The nanobody followed here covers a patch of a WYL domain-containing protein from Companilactobacillus, where a helix bearing acidic and aromatic side chains lies beside several loops. All structures and outcomes come from calculation, and none has been measured in an experiment.

Target sequence: MQKIQNDYEKNYHDIKFECTLTKLGVELFYKNNYPNMYLKKVNKVYYLYGGYNQEEFDYMVQYLITLGNNVKINYPQELKDAYLAELKRIIAQY

Starting nanobody: QVQLQESGGGLVQAGGSLRLSCAASGSTSSIRGSGWYRQAPGKEREFVAAIRWSGSTSYADSVKGRFTISRDNAKNTVYLQMNSLKPEDTAVYYCAVFAVPRTPKRYWGQGTQVTVSS

Predicted structure:
Amino acid sequence: MQKIQNDYEKNYHDIKFECTLTKLGVELFYKNNYPNMYLKKVNKVYYLYGGYNQEEFDYMVQYLITLGNNVKINYPQELKDAYLAELKRIIAQY
Amino acid sequence: QVQLQESGGGLVQAGGSLRLSCAASGSTSSIRGSGWYRQAPGKEREFVAAIRWSGSTSYADSVKGRFTISRDNAKNTVYLQMNSLKPEDTAVYYCAVFAVPRTPKRYWGQGTQVTVSS
Repeated sequence: MQKIQNDYEKNYHDIKFECTLTKLGVELFYKNNYPNMYLKKVNKVYYLYGGYNQEEFDYMVQYLITLGNNVKINYPQELKDAYLAELKRIIAQY
Repeated sequence: QVQLQESGGGLVQAGGSLRLSCAASGSTSSIRGSGWYRQAPGKEREFVAAIRWSGSTSYADSVKGRFTISRDNAKNTVYLQMNSLKPEDTAVYYCAVFAVPRTPKRYWGQGTQVTVSS
């Protein structure tokens, strides 16, 4: 008998994002990937794309920081702004 | 692992208030954010509110100004204060937690029914 739906079936609240990666960025992603993120290559350019939920936003920003200079965030603007703000805080330690 | 226990749902008249609670246990130090989602009959689950690792919050447009998410880190509990309830708020409400025990994972509660009568 089927119970009242209490299972998580699919994450439907993914906020779509896209980044451009260097070749090394692709290698780093394979070593430590992140759910709901995918790679594609278009015209010799590598992209990391997918979705994230609101509650994981701060961790998502820190994950992208771990990619170093191998990532460029294309959208959404909120993610780009938070990433850049975190880099400014890191620089401010010196 | 993280286990979630939701409470506070029920039947309320339009214009009323409810407070939902989501108590977390287990690997609670690995929690990096929490949120509330809801699912009405025949619809897909939708985002309601989130509180992030930093403490910043985000809300769906349909609940802004009426719902408030908060947390008590000492109790490992997240709350959703729902004011000025409307019949369209009727749904099963699910607590969600994003955690990194070893790898990033999403944890869901069993859901609690909120019914708003006209």

Numbering runs sequentially along each chain rather than by an antibody scheme. At the outset, the binder's CDR2 and CDR3 loops lie over the target helix around Gln54 to Tyr59, while its framework meets target Tyr12, His13, Gln54 and Glu55. Each variant is built on, and compared with, the current lead, initially this starting design.

## Variant 1

S34N, S54Y and F98Q together lower the predicted affinity. In CDR3, Gln98 hydrogen-bonds to target Asn53 but gives up the phenylalanine's contact with target Tyr59. In CDR2, Tyr54 loses the serine's side-chain hydrogen bond to target Asp58, while CDR1 position 34 still only grazes target Glu55. The pose also shifts, and no single substitution can be blamed.

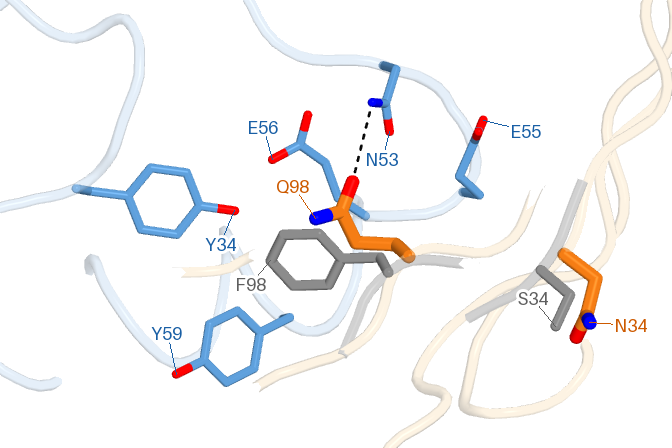
F98Q and S34N near target Asn53, Glu55, Glu56 and Tyr59, with old side chains gray, new ones orange and target residues blue. Only one of the repeated predictions is pictured each time, with dashes for its possible hydrogen bonds; only those that persist from model to model count as bonds in the text.

## Variant 2

R106N is predicted to impair binding severely. In CDR3, Arg106 forms salt bridges with target Asp14 and Glu56. Short, neutral asparagine cannot replace them, which probably explains why the variant finds no reliable placement.

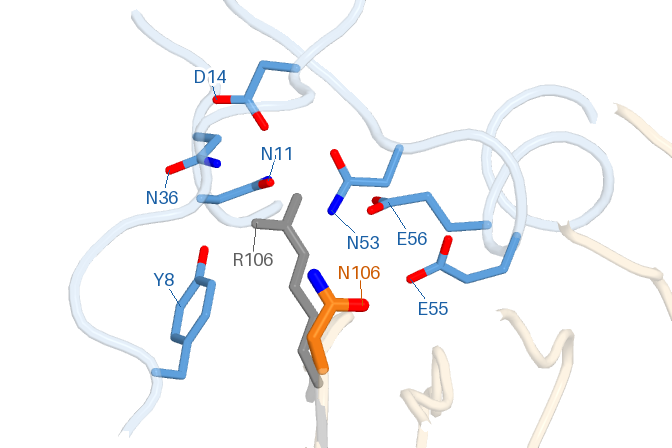
R106N, overlaid on the earlier pose, near target Asp14, Glu55 and Glu56.

## Variant 3

The calculation strongly disfavors S34G, S54P and S58G, leaving the pose uncertain. Proline lacks both the hydroxyl and the backbone NH that Ser54 can offer target Asp58, and Gly58 has no side chain to rest against target Gln54. Either loss could matter.

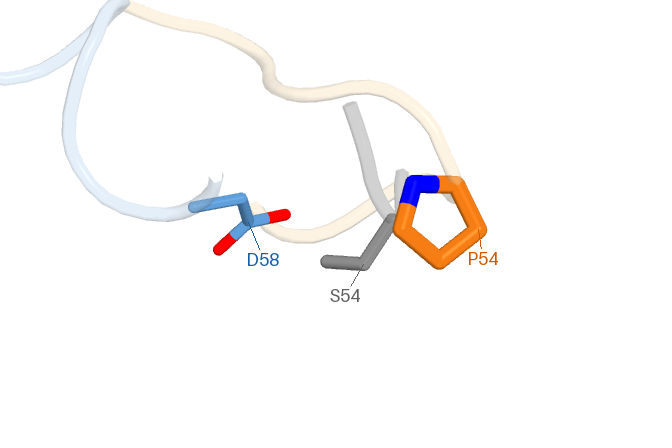
S54P, overlaid on the earlier pose, beside target Asp58.

## Variant 4

G33K, S34N and F98L are predicted to destabilize the complex greatly. The CDR1 positions only skim target Glu55, whereas Phe98 nestles against target Glu55, Glu56 and Tyr59. Losing its ring is a plausible cause, but no dependable pose emerges to check this.

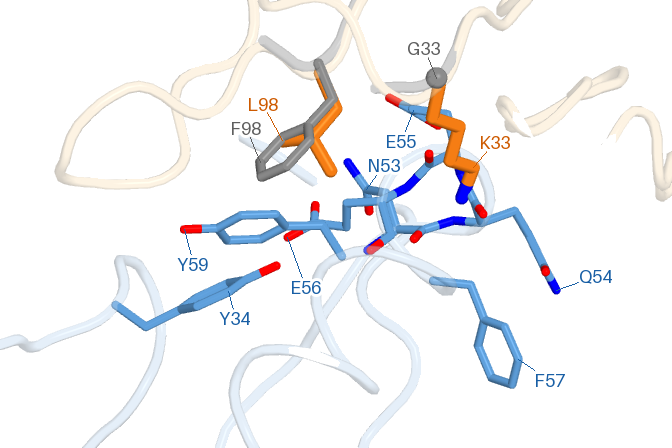
F98L and G33K, overlaid on the earlier pose, near target Glu55, Glu56 and Tyr59.

## Variant 5

With R32Y, S56G and A99T, predicted affinity is much lower and the placement unresolved. Binder Arg32 only brushes target Glu55 and Tyr59, and the other positions have no lasting target contact, so the contacts do not explain this result.

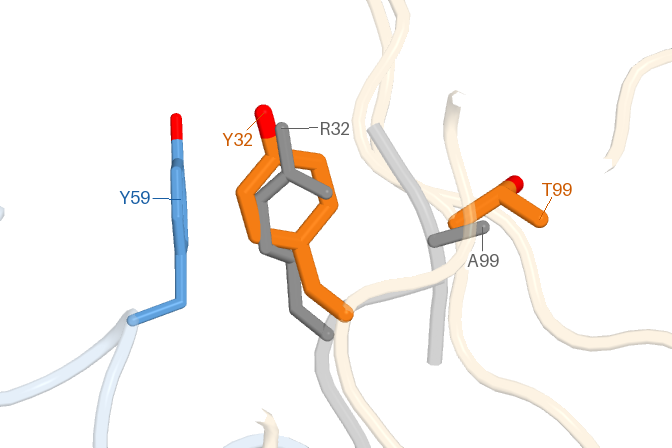
R32Y and A99T near target Tyr59.

## Variant 6

S34N, V100S and R106Q are heavily disfavored by the calculation, which settles on no pose. CDR3 loses both the charge of Arg106 and the nonpolar side chain that Val100 sets against target Tyr59. Given R106N, the missing arginine may be explanation enough.

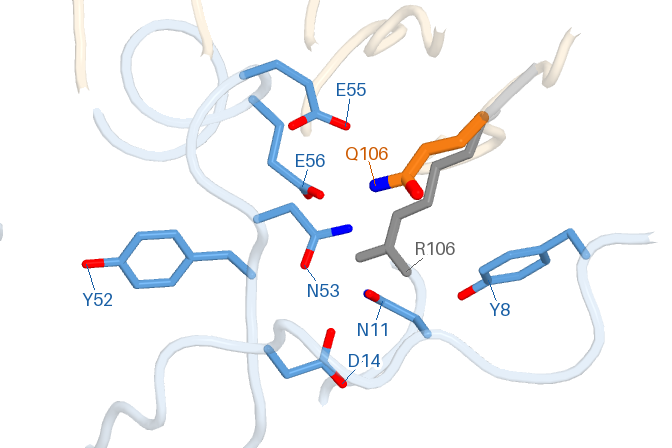
R106Q, overlaid on the earlier pose, near target Asp14, Glu55 and Glu56.

## Variant 7

F98K alone is predicted to impair binding sharply, with no trustworthy pose. A positive charge might seem suited to target Glu55 and Glu56, but lysine probably cannot replace the broad, flat surface that phenylalanine presents to them and to Tyr59.

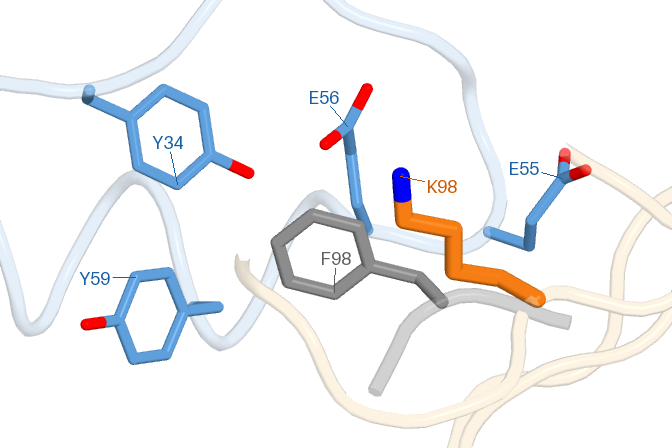
F98K near target Glu55, Glu56 and Tyr59.

## Variant 8

R52Y, S54T and S58H, all in CDR2, are predicted to destabilize the complex. Tyr52 preserves the hydrogen bonds to target Gln54 but loses the arginine's salt bridge with target Glu78. Thr54 no longer hydrogen-bonds to target Asp58, while His58 maintains contact with target Gln54. The lost polar interactions may share responsibility.

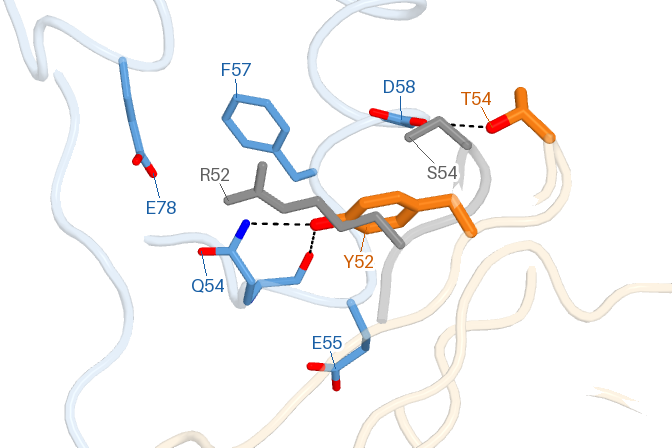
R52Y and S54T near target Gln54, Phe57, Asp58 and Glu78.

## Variant 9

Predicted affinity falls steeply with S34R, W53F and R106M, and no convincing pose remains. Binder Ser34 and Trp53 make only marginal contacts. Methionine is long but uncharged, so the loss of the Arg106 salt bridges is again a likely contributor.

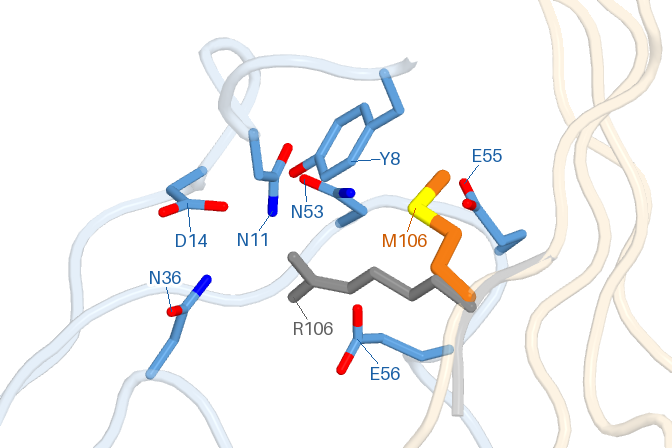
R106M, overlaid on the earlier pose, near target Asp14, Glu55 and Glu56.

## Variant 10

F98R is strongly disfavored by the calculation. Arg98 forms a salt bridge with target Glu56 but lets go of target Glu55 and Tyr59. The pose shifts, and binder Arg106 switches from Glu56 to Glu55. The new ion pair apparently cannot repay the lost aromatic packing.

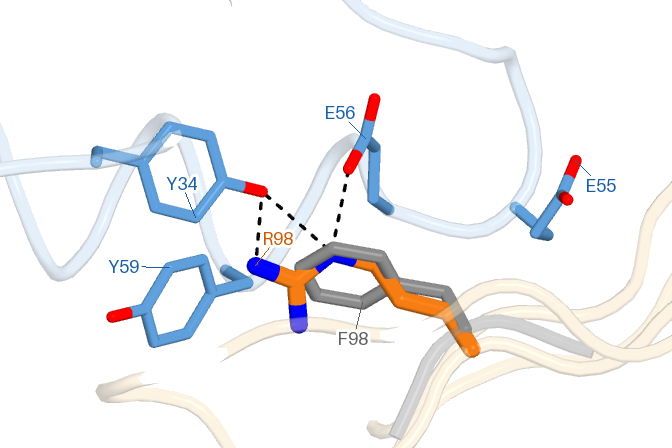
F98R near target Glu55, Glu56 and Tyr59.

## Variant 11

S54G is predicted to improve binding and becomes the current lead. Gly54 keeps the backbone hydrogen bond to target Asp58, though the hydroxyl's bond disappears. Elsewhere, binder Arg106 trades its Glu56 salt bridge for hydrogen bonds to target Asn53 and the Tyr12 backbone. Glycine's flexibility may let the CDR2 turn settle more comfortably.

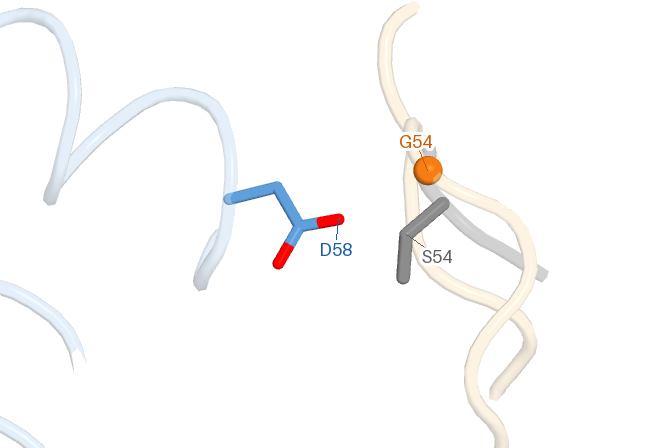
S54G beside target Asp58.

## Variant 12

G55I is predicted to destabilize the complex substantially. Binder Gly55 lightly touches target Asp58, whereas isoleucine makes no sustained target contact. Binder Ser56 gains a hydrogen bond to Asp58, but Gly54 loses its own, and Arg52 parts from target Glu78. The branched side chain probably distorts the turn.

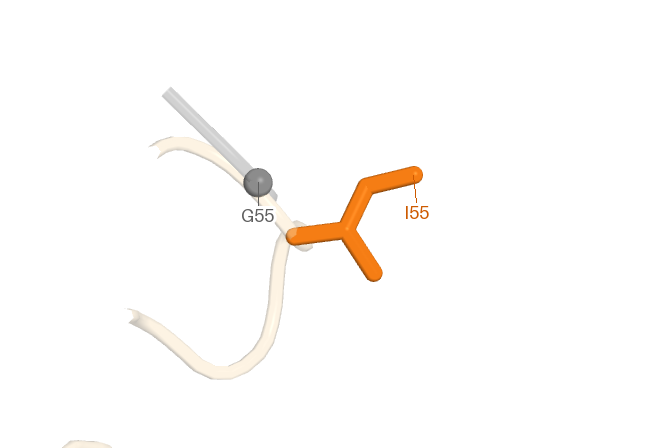
G55I, with no target residue close enough to draw.

## Variant 13

G54I lowers predicted affinity. Ile54 retains the backbone hydrogen bond to target Asp58 and adds packing there, and binder Trp53 gains a backbone bond to the same residue. These gains do not explain the decline; perhaps a bulky nonpolar group fits poorly in a turn beside a carboxylate.

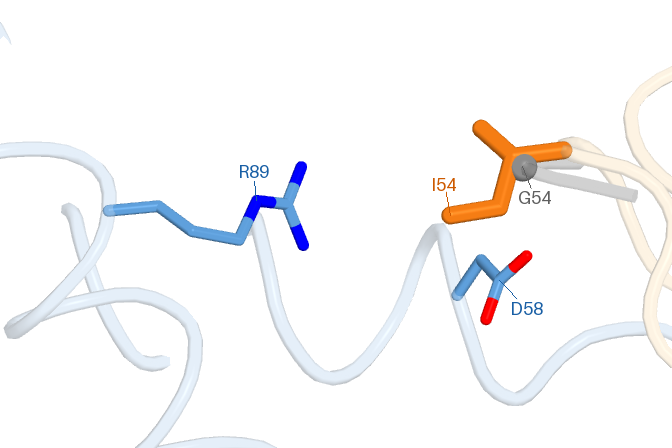
G54I near target Asp58 and Arg89.

## Variant 14

The calculation disfavors A50L, F98I and P104L by a wide margin and cannot place the binder reliably. Leu50 adds bulk where alanine sits against target Gln54 and Glu55, Ile98 removes the aromatic ring, and Leu104 replaces a proline touching target Tyr34 and Pro35. Their effects cannot be separated.

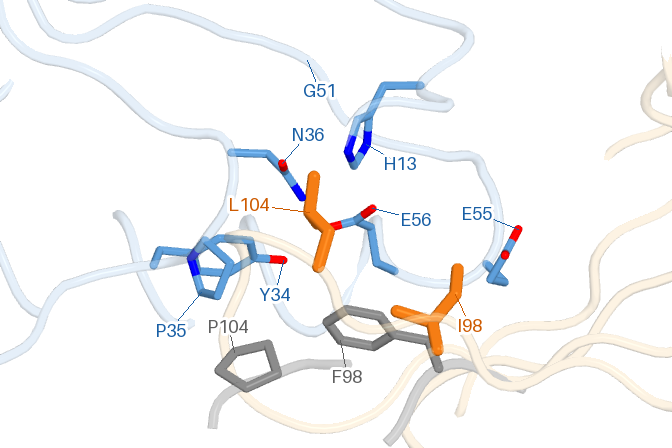
F98I and P104L, overlaid on the earlier pose, near target Tyr34, Pro35, Glu55 and Glu56.

## Variant 15

F98R, now alongside Gly54, is predicted to impair binding greatly. This time no credible pose forms, reinforcing the inference that target Glu55, Glu56 and Tyr59 are better served here by a ring than by a charge.

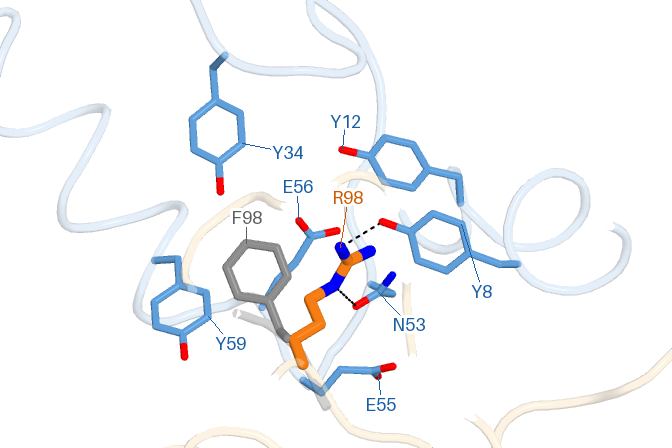
F98R near target Tyr34, Glu55, Glu56 and Tyr59.

## Variant 16

S58P, V100A and P104K raise predicted affinity, and all pass into the current lead. Pro58 and Ala100 preserve contacts with target Gln54 and Tyr59, respectively. In CDR3, Lys104 keeps the proline's contacts with target Tyr34 and Pro35, adds Tyr59 and Tyr63, and hydrogen-bonds to Asn32 and the Asn33 backbone. Binder Pro101 and Trp108 also gain packing. Lysine's long stem and polar tip seem well matched to this site, although its contribution is not isolated.

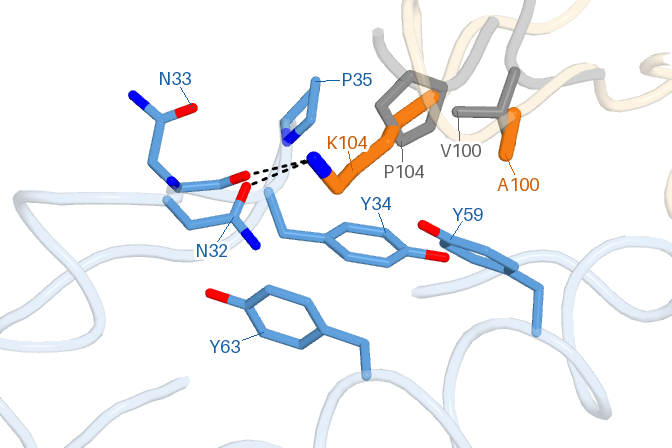
P104K and V100A near target Asn32, Asn33, Tyr34, Pro35, Tyr59 and Tyr63.

## Variant 17

With R52Y alone, predicted affinity is far lower and the pose is in doubt. Arg52 hydrogen-bonds to target Gln54, lies against Phe57 and Asp58, and pairs with Glu78. Tyrosine kept most of these contacts in variant 8, so the missing charge is a likely factor in both declines.

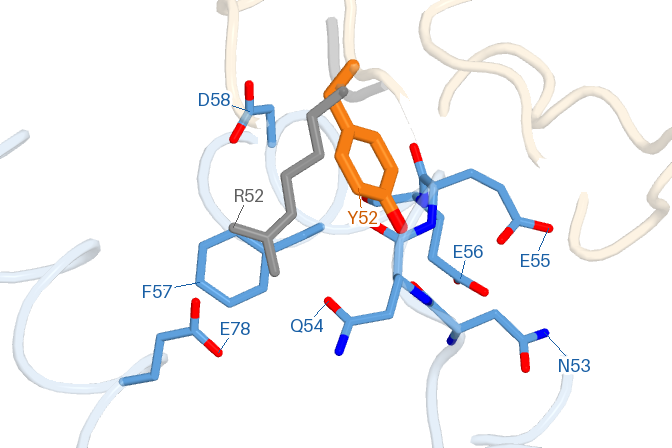
R52Y, overlaid on the earlier pose, near target Gln54, Phe57, Asp58 and Glu78.

## Variant 18

G33W, W53H and K104W are predicted to destabilize the complex severely, leaving no secure placement. Trp104 removes the amine that reaches target Asn32 and Asn33, His53 shrinks a ring lying against target Asp58 and Tyr59, and Trp33 adds bulk near target Glu55. Any of these could contribute.

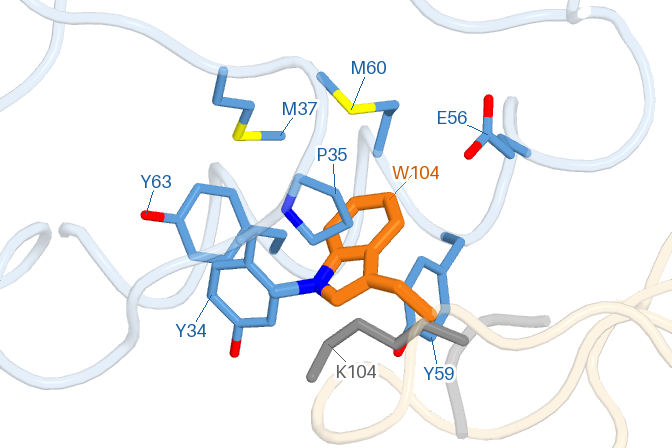
K104W near target Tyr34, Pro35, Tyr59 and Tyr63.

## What the target wants

The best design is variant 16, carrying S54G, S58P, V100A and P104K. Its predicted affinity is far higher than the starting design's, and its interface is modelled with confidence.

Final nanobody: QVQLQESGGGLVQAGGSLRLSCAASGSTSSIRGSGWYRQAPGKEREFVAAIRWGGSTPYADSVKGRFTISRDNAKNTVYLQMNSLKPEDTAVYYCAVFAAPRTKKRYWGQGTQVTVSS

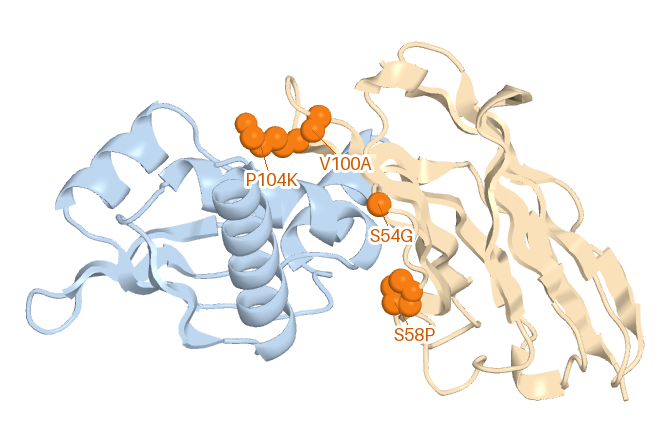
The whole final complex, with the target pale blue, the binder pale orange and side chains that differ from the start as orange spheres.

The predictions favor a binder that grips the target helix with an aromatic ring flanked by arginines. Binder Phe98 covers target Glu55, Glu56 and Tyr59. Arg52 hydrogen-bonds to target Gln54 and pairs with Glu78, while Arg106, whose partners vary, ends up paired with target Glu55 and hydrogen-bonded to Asn53 and Tyr12. Framework Tyr37, never varied, also hydrogen-bonds to target Glu55.

In CDR2, the calculation favors glycine at 54 and 55, with the backbone of Gly54 bonding to target Asp58. As a group, it also favors Pro58 against target Gln54, a small Ala100 against target Tyr59, and Lys104 stretching past the target's tyrosines to Asn32 and Asn33.

The predictions argue against neutral replacements for either arginine, bulky branched residues in the CDR2 turn, and a positive charge in place of Phe98, however acidic its surroundings.